# A nanobody against ComFB, one mutation at a time

The target was the competence protein ComFB from Alteromonadales.

Target sequence: MTWDDDIHNVYEKLVVEYVEGLEMEKTHDHDFIADMCCVVLNKLPSRYIRHDVDMQFYLTDSEREEMQERVAHAVNAALVKLQNKNSREE

Starting nanobody, numbered sequentially along the chain: QVQLVESGGGLVQAGGSLRLSCAASGIIIYGIRMAWYRQDPGKQRALVARITRGDSTDYDDSVKGRFTISRDNAKNTVHLQMNSLKPEDTAVYYCNAAFKHVGEEYWGQGTQVTVSS

In silico complex, binder last:
């Protein structure tokens, strides 16, 4: 294991967890989900932590709640935007 | 455009039950704060029940044990099961969705609940 495997953006994990909790793969293909995740992550601030540091230990309950809410908000905004593009084809 | 549409209100005898539903469109309710509020004439809206993103629930003391808030993520709907209704439960009930930490919230148009003696 190298030191670069220990460092990641917390928001990447939170976005993946949100997408998995929605079971989005049942309704959208992998390319759509990947594109959406990039849009979402580019709108979220960076928060880096070490992989072996438990997010529960490093983040307060209040910080975690706020970050999870920011993820839900960003995903919602991205999906509304992408749905509006599809609707405009008519 | 975000819409919250309440249904299930009506007239019911004291001791009866109603189930309110809030159907959301233009917003995915998974992982966000949803709530039911009530409004009495001339007063501000008051929290009745809240469900957080972890599905923890919180209730006003006057409805604990009688009302149950729940979330159906597959149908994008929130419910309020209202049991053992009393005349003092009479009010307009509103569905609320909130992104509290970013200051955004959405409201339905409300559904009337009337409990007769």
């Amino acid at each position: 294991m190298t030191w670069d495997d220990d460092i990641h953006n917390v928001y990447e994990k939170l976005v993946v967890e949100y997408v998995e909790g929605l079971e989005m793969e049942k309704t959208h293909d992998h390319d759509f989900i990947a594109d959406m995740c990039c849009v979402v992550l580019n709108k979220l601030p960076s928060r880096y932590i070490r992989h072996d540091v438990d997010m529960q230990f490093y983040l307060t309950d209040s910080e975690r709640e706020e970050m999870q809410e920011r993820v839900a908000h960003a995903v919602n905004a991205a999906l509304v935007k992408l749905q509006n593009k599809n609707s405009r084809e008519e | 455009q975000v819409q919250l549409v309440e249904s299930g209100g009506g007239l019911v005898q004291a001791g009866g039950s109603l189930r309110l539903s809030c159907a959301a469109s233009g917003i995915i309710i998974y992982g966000i704060r949803m709530a039911w509020y009530r409004q009495d004439p001339g007063k501000q809206r008051a929290l009745v029940a809240r469900i957080t993103r972890g599905d923890s629930t919180d209730y006003d003391d006057s409805v604990k044990g009688r009302f149950t808030i729940s979330r159906d993520n597959a149908k994008n709907t929130v419910h309020l099961q209202m049991n053992s209704l009393k005349p003092e439960d009479t009010a307009v009930y509103y569905c609320n969705a909130a992104f509290k930490h970013v200051g955004e919230e959405y409201w339905g148009q409300g559904t009337q609940v009337t409990v007769s003696s």

All structures and effects on binding here came from computation, so they are presumably reasonable guesses rather than measured results.

## CDR1 and the base of CDR3

The first round tried Y30->P in the binder's CDR1. Y30 lay against the target's Y18, G21 and L22, and its backbone made a hydrogen bond to Y18. With this mutation, predicted binding went down, and the starting sequence remained the working design. The variant could not be placed on the target with confidence. Proline removes the aromatic ring and restricts the backbone, and either change could have disturbed this contact.

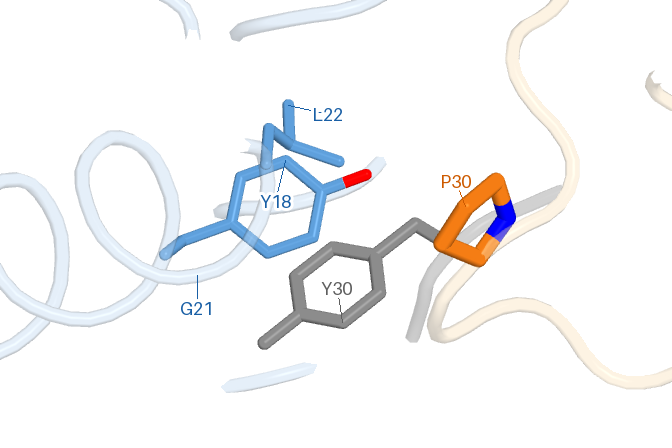
Y30->P beside the target's Y18, G21 and L22, with the old side chain in gray, the new one in orange and target residues in blue. In every panel, a dashed line is a polar contact in that particular model; the discussion ignores those that don't recur across predictions.

Next came A98->Y, at the base of CDR3, where the alanine only grazed the target's E69. The variant was predicted to associate about as readily as the working design, so A98 stayed. The tyrosine also just brushed E69, which suggests that its extra bulk found little to work with.

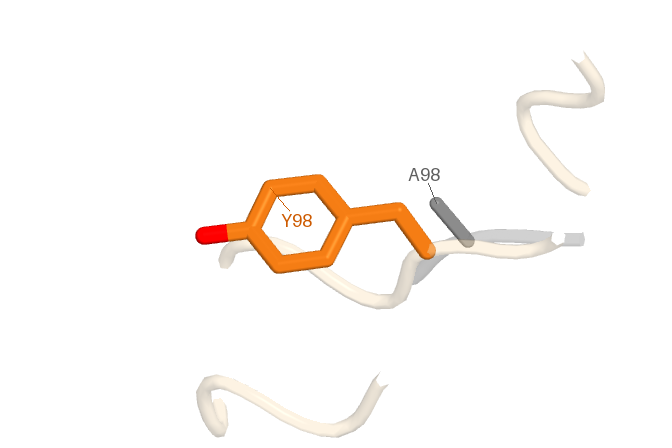
A98->Y, with no target residue close enough to be drawn.

Back in CDR1, I27->P replaced an isoleucine that had only marginal contact with the target's N76. The computed call was that binding was sharply down, and the mutation was dropped. No reliable pose emerged. Such a faint contact does not explain so large a loss, but proline may have distorted the loop next to binder residue I28, which touched the target's L22 and formed a backbone hydrogen bond with N76.

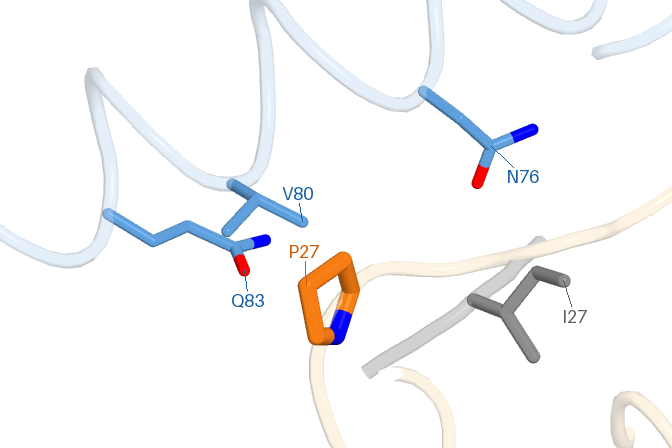
I27->P, laid onto the earlier design's pose, with the target's N76, V80 and Q83.

I27->T then put a small polar side chain at the same spot on the edge of N76. With threonine in place, the target was predicted to be engaged less well than by the working design, though the loss was smaller than with proline. The pose was again uncertain, and I27 was kept. Since threonine lacks proline's backbone constraint, the isoleucine side chain itself probably mattered, perhaps by supporting the loop's shape.

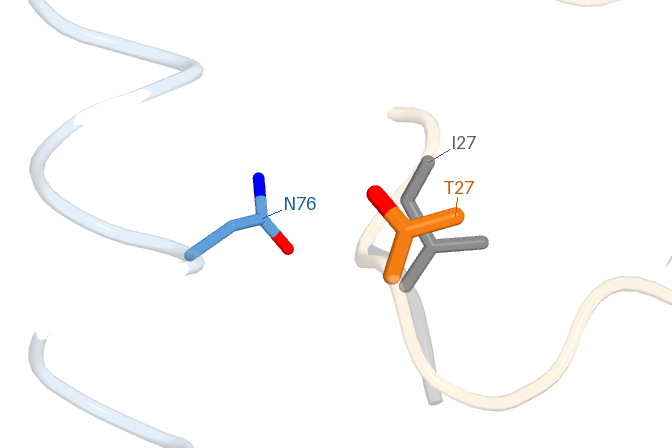
I27->T near the target's N76.

In CDR3, F99->H changed a ring that rested on the target's E69, A72 and H73. The prediction classed this mutation as strongly affinity-reducing, and it was discarded. The variant had no dependable position on the target. Histidine is also a flat ring, but it is smaller and more polar, and it probably made a poor cover for A72 and the nonpolar parts of the neighboring side chains.

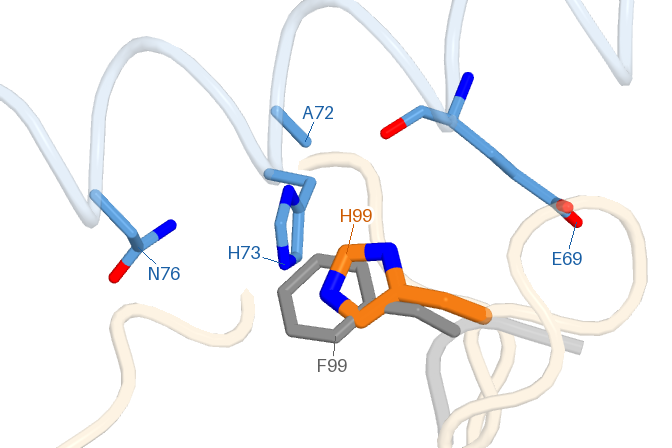
F99->H with the target's E69, A72, H73 and N76.

Y30->R returned to the binder tyrosine that covered the target's Y18, G21 and L22. Making this change lowered predicted binding, so the working design was still the starting sequence. How the variant would sit on the target was unclear. Arginine allows an ordinary backbone, so this result pointed toward the lost ring: a flexible, charged chain seems ill suited to a largely nonpolar patch.

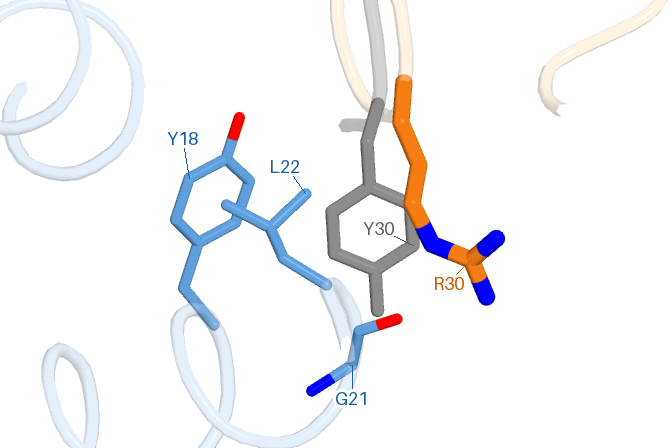
Y30->R facing the target's Y18, G21 and L22.

## CDR3 around the target's H73

The next round made V102->Y, where the binder's valine leaned on the target's H73. This variant was predicted to associate more readily, and it became the working design. The tyrosine kept the H73 contact and also reached R70. Elsewhere, the binder's I28 picked up the target's L79, while its E104 stopped packing against H73. An aromatic ring can lie along both arginine and histidine side chains, so the likely benefit was spanning a surface that valine was too short to cover.

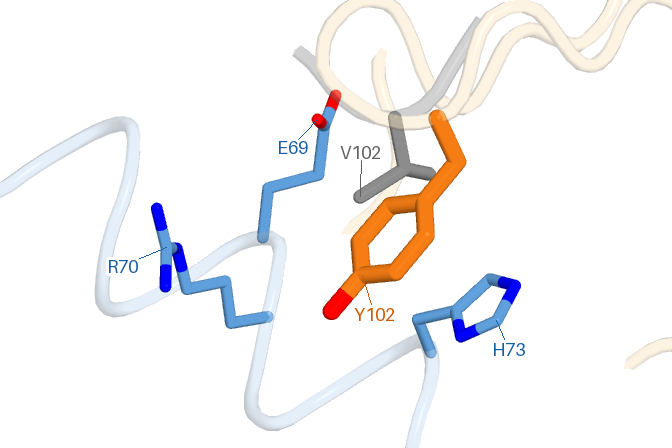
V102->Y with the target's E69, R70 and H73.

## Across the three loops

In CDR2, T52->S trimmed a methyl group from a threonine that lightly touched the target's E65. Predicted binding was essentially flat, and T52 was retained. The serine had no consistent contact with the target, so the original touch was apparently worth little at this stage.

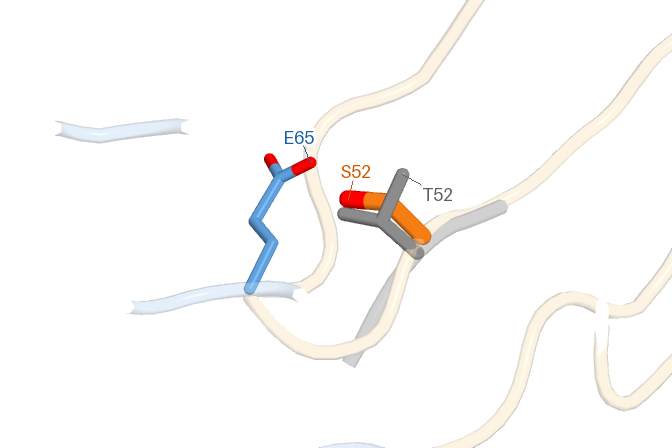
T52->S near the target's E65.

Y30->F removed just the hydroxyl from the binder ring lying on the target's Y18, G21 and L22. With phenylalanine there, the modelled complex held about as well as that of the working design, which kept its tyrosine. F30 preserved all of that packing, along with the backbone hydrogen bond to Y18. Set beside proline and arginine, this suggested that the ring mattered and the hydroxyl was dispensable.

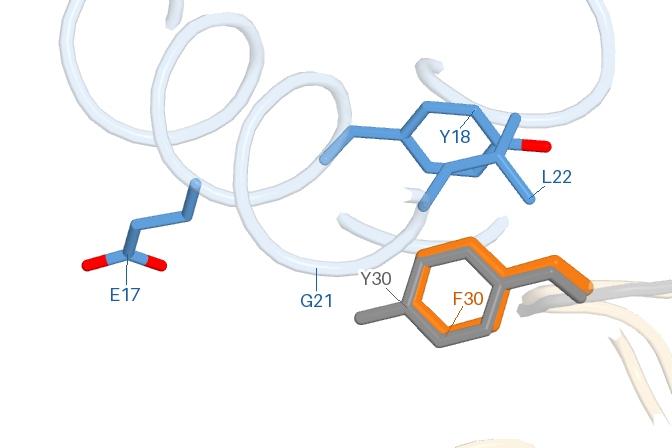
Y30->F with the target's E17, Y18, G21 and L22.

H101->Y altered a CDR3 histidine that, in this working design, packed against the target's E69 and bonded to it through the backbone. The mutation came out roughly neutral for predicted affinity and was not carried forward. Tyrosine kept the backbone hydrogen bond and spread across E65, E66 and E69. The wider footprint brought no clear benefit, possibly because covering charged glutamates costs them some favorable contact with water.

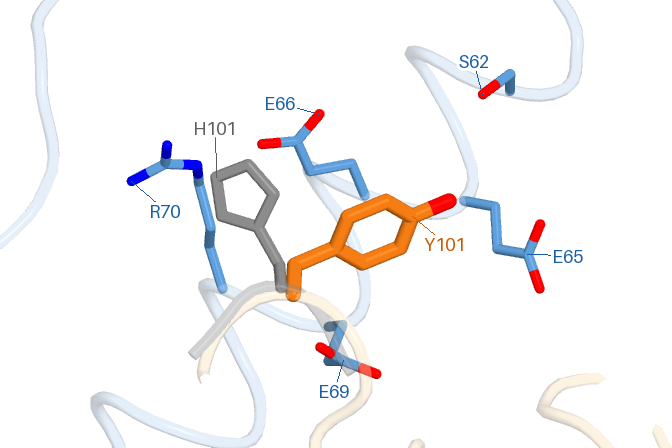
H101->Y among the target's S62, E65, E66, E69 and R70.

R53->G removed an entire CDR2 side chain, one that had rested on the target's Q68. Predicted binding went up, and the mutation joined Y102 in the working design. The glycine only skimmed E65, so new contacts do not account for the gain. The long arginine may have been awkward to accommodate, or glycine may have let the loop adopt a more comfortable shape.

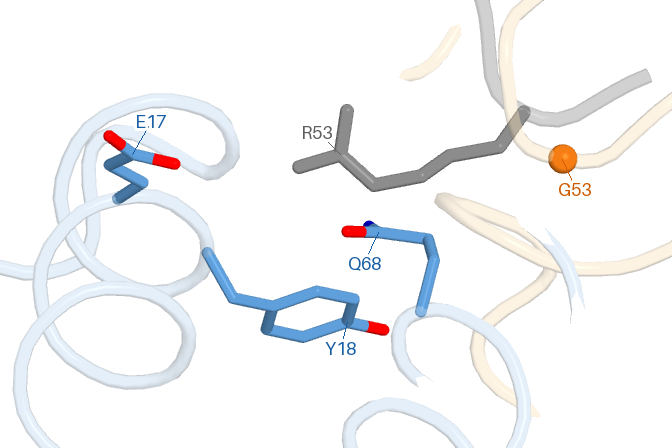
R53->G with the target's E17, Y18 and Q68.

H101->Y was then tried again on this new background. Here the binder's histidine touched the target's E66 and E69, and it hydrogen-bonded to E69 through both side chain and backbone. The variant was expected to associate about as readily as the working design, so histidine stayed. Tyrosine again covered E65, E66 and E69 and kept the backbone bond, but it lacked the side-chain bond. Broader packing may have offset that loss, or neither may have counted for much.

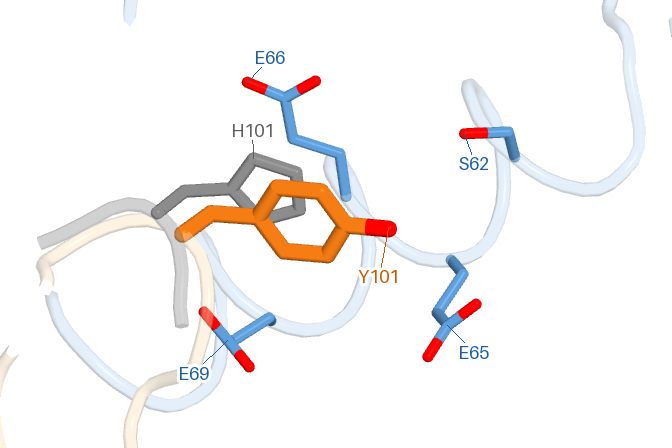
H101->Y on the G53 background, with the target's S62, E65, E66 and E69.

Y30->W offered a larger ring in place of the binder tyrosine on the target's Y18, G21 and L22. The computed verdict was little change in binding, and Y30 remained. Tryptophan reproduced the same packing and the backbone hydrogen bond to Y18. The patch appeared to accept any of these large aromatic side chains without rewarding extra size.

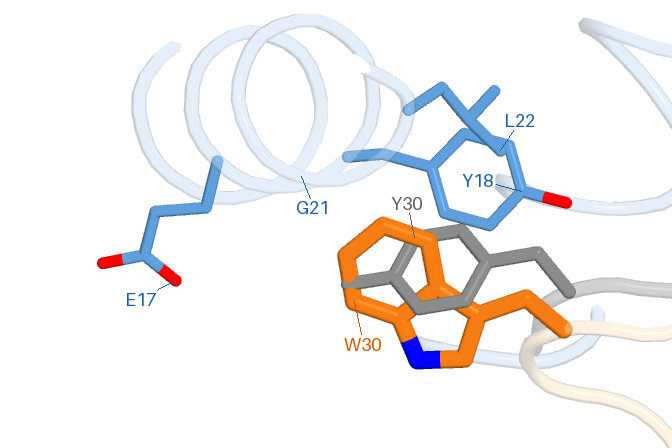
Y30->W over the target's E17, Y18, G21 and L22.

K100->R exchanged one positive side chain for another in CDR3, where the lysine's contact was a backbone hydrogen bond to the target's E69. With arginine in place, predicted engagement was about the same, and the working design was unchanged. R100 made the same bond. That fits a position that acts through its main chain, although only these two similar residues were compared.

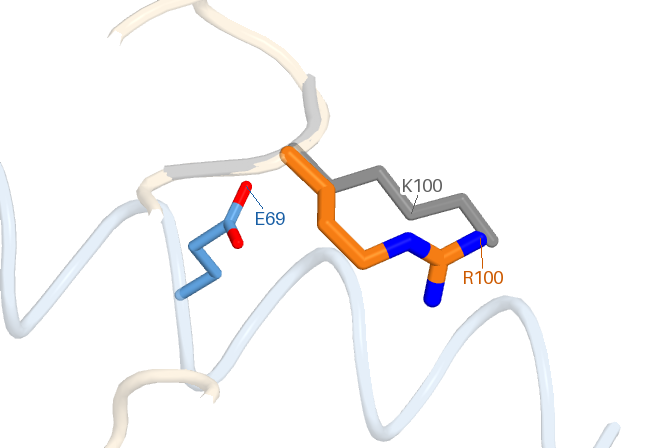
K100->R beside the target's E69.

H101->F revisited the binder histidine that packed on the target's E66 and E69 and hydrogen-bonded to the latter. This mutation was also classed as about neutral for predicted affinity and was set aside. Like tyrosine, phenylalanine lay across E65, E66 and E69 with only the backbone bond to E69. That bond was shared by every residue tried here, while the side-chain bond appeared replaceable.

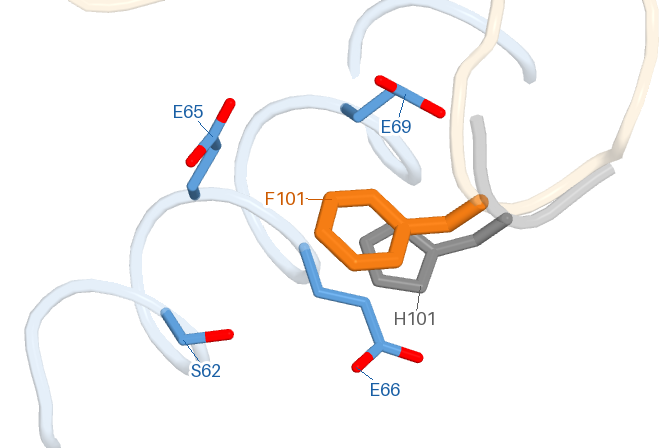
H101->F with the target's S62, E65, E66 and E69.

G31->A added a methyl group in CDR1, where the glycine sat just within reach of the target's Y18, Q68, E69 and A72. Predicted binding stayed about where it was, so G31 was kept. The alanine packed against Y18, but the binder's neighboring Y30 lost its backbone hydrogen bond to that residue. The gain and the loss may have roughly cancelled.

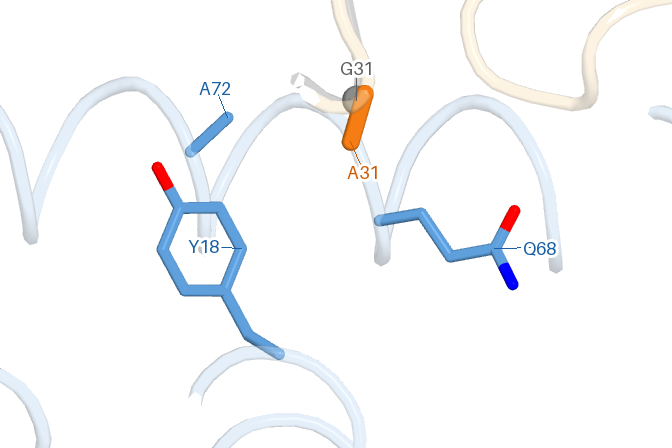
G31->A near the target's Y18, Q68 and A72.

## CDR2 and the target's D61 to E65

G54->I placed a branched, nonpolar side chain at a CDR2 position that had no stable contact with the target. The variant was predicted to associate more readily than the working design, and it was adopted. I54 settled against the target's D61, R64 and E65. Although all are charged, their side chains have nonpolar carbon stems, and isoleucine probably packed on these to extend the interface along the helix.

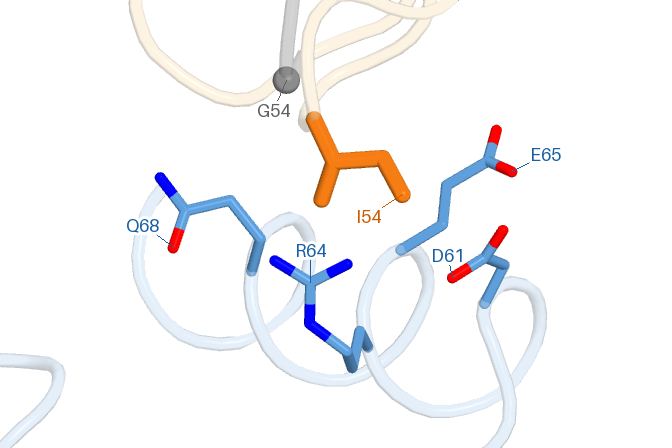
G54->I with the target's D61, R64, E65 and Q68.

## What ComFB wants from a binder

The best design overall carried V102->Y, R53->G and G54->I. It was predicted to bind far better than the starting nanobody, with a confidently modelled interface.

Final sequence: QVQLVESGGGLVQAGGSLRLSCAASGIIIYGIRMAWYRQDPGKQRALVARITGIDSTDYDDSVKGRFTISRDNAKNTVHLQMNSLKPEDTAVYYCNAAFKHYGEEYWGQGTQVTVSS

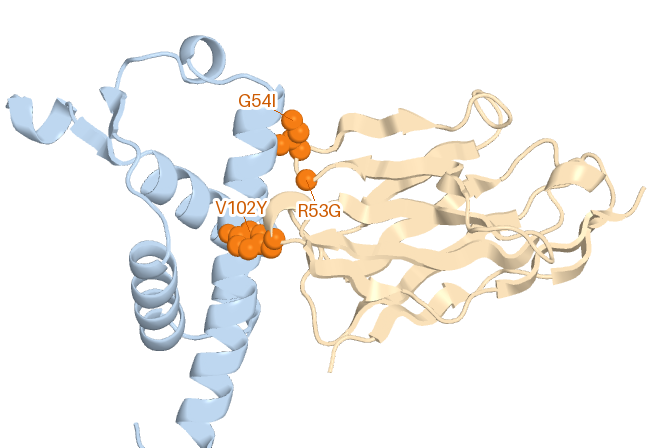
The whole final complex, with the target in pale blue, the binder in pale orange and the side chains that differ from the start as orange spheres.

The predictions favored broad side chains laid against the target's helices. In CDR1, they called for an aromatic residue at binder position 30, over the target's Y18, G21 and L22, with tyrosine, phenylalanine and tryptophan about equal. Next to it, the binder's I28, which was never varied, touched the target's L22 and made a backbone bond to N76.

In CDR3, they favored phenylalanine at 99, which finally lay on the target's E69, A72, H73 and N76, and tyrosine at 102, against R70 and H73. Binder positions 100 and 101 held the target's E69 through backbone hydrogen bonds and tolerated the similar side chains tried, while the binder's untested E104 bonded to H73. In CDR2, the preference was for glycine over arginine at 53 and for isoleucine at 54, against the target's D61, R64 and E65.

The changes to avoid, according to the predictions, were proline or arginine at binder position 30, histidine at 99, and proline or threonine at 27, where isoleucine mattered despite hardly meeting the target. Extra bulk at 31, 98 or 101 earned nothing clear. The predicted gains from larger side chains came at 54 and 102, where they reached new stretches of the target's surface.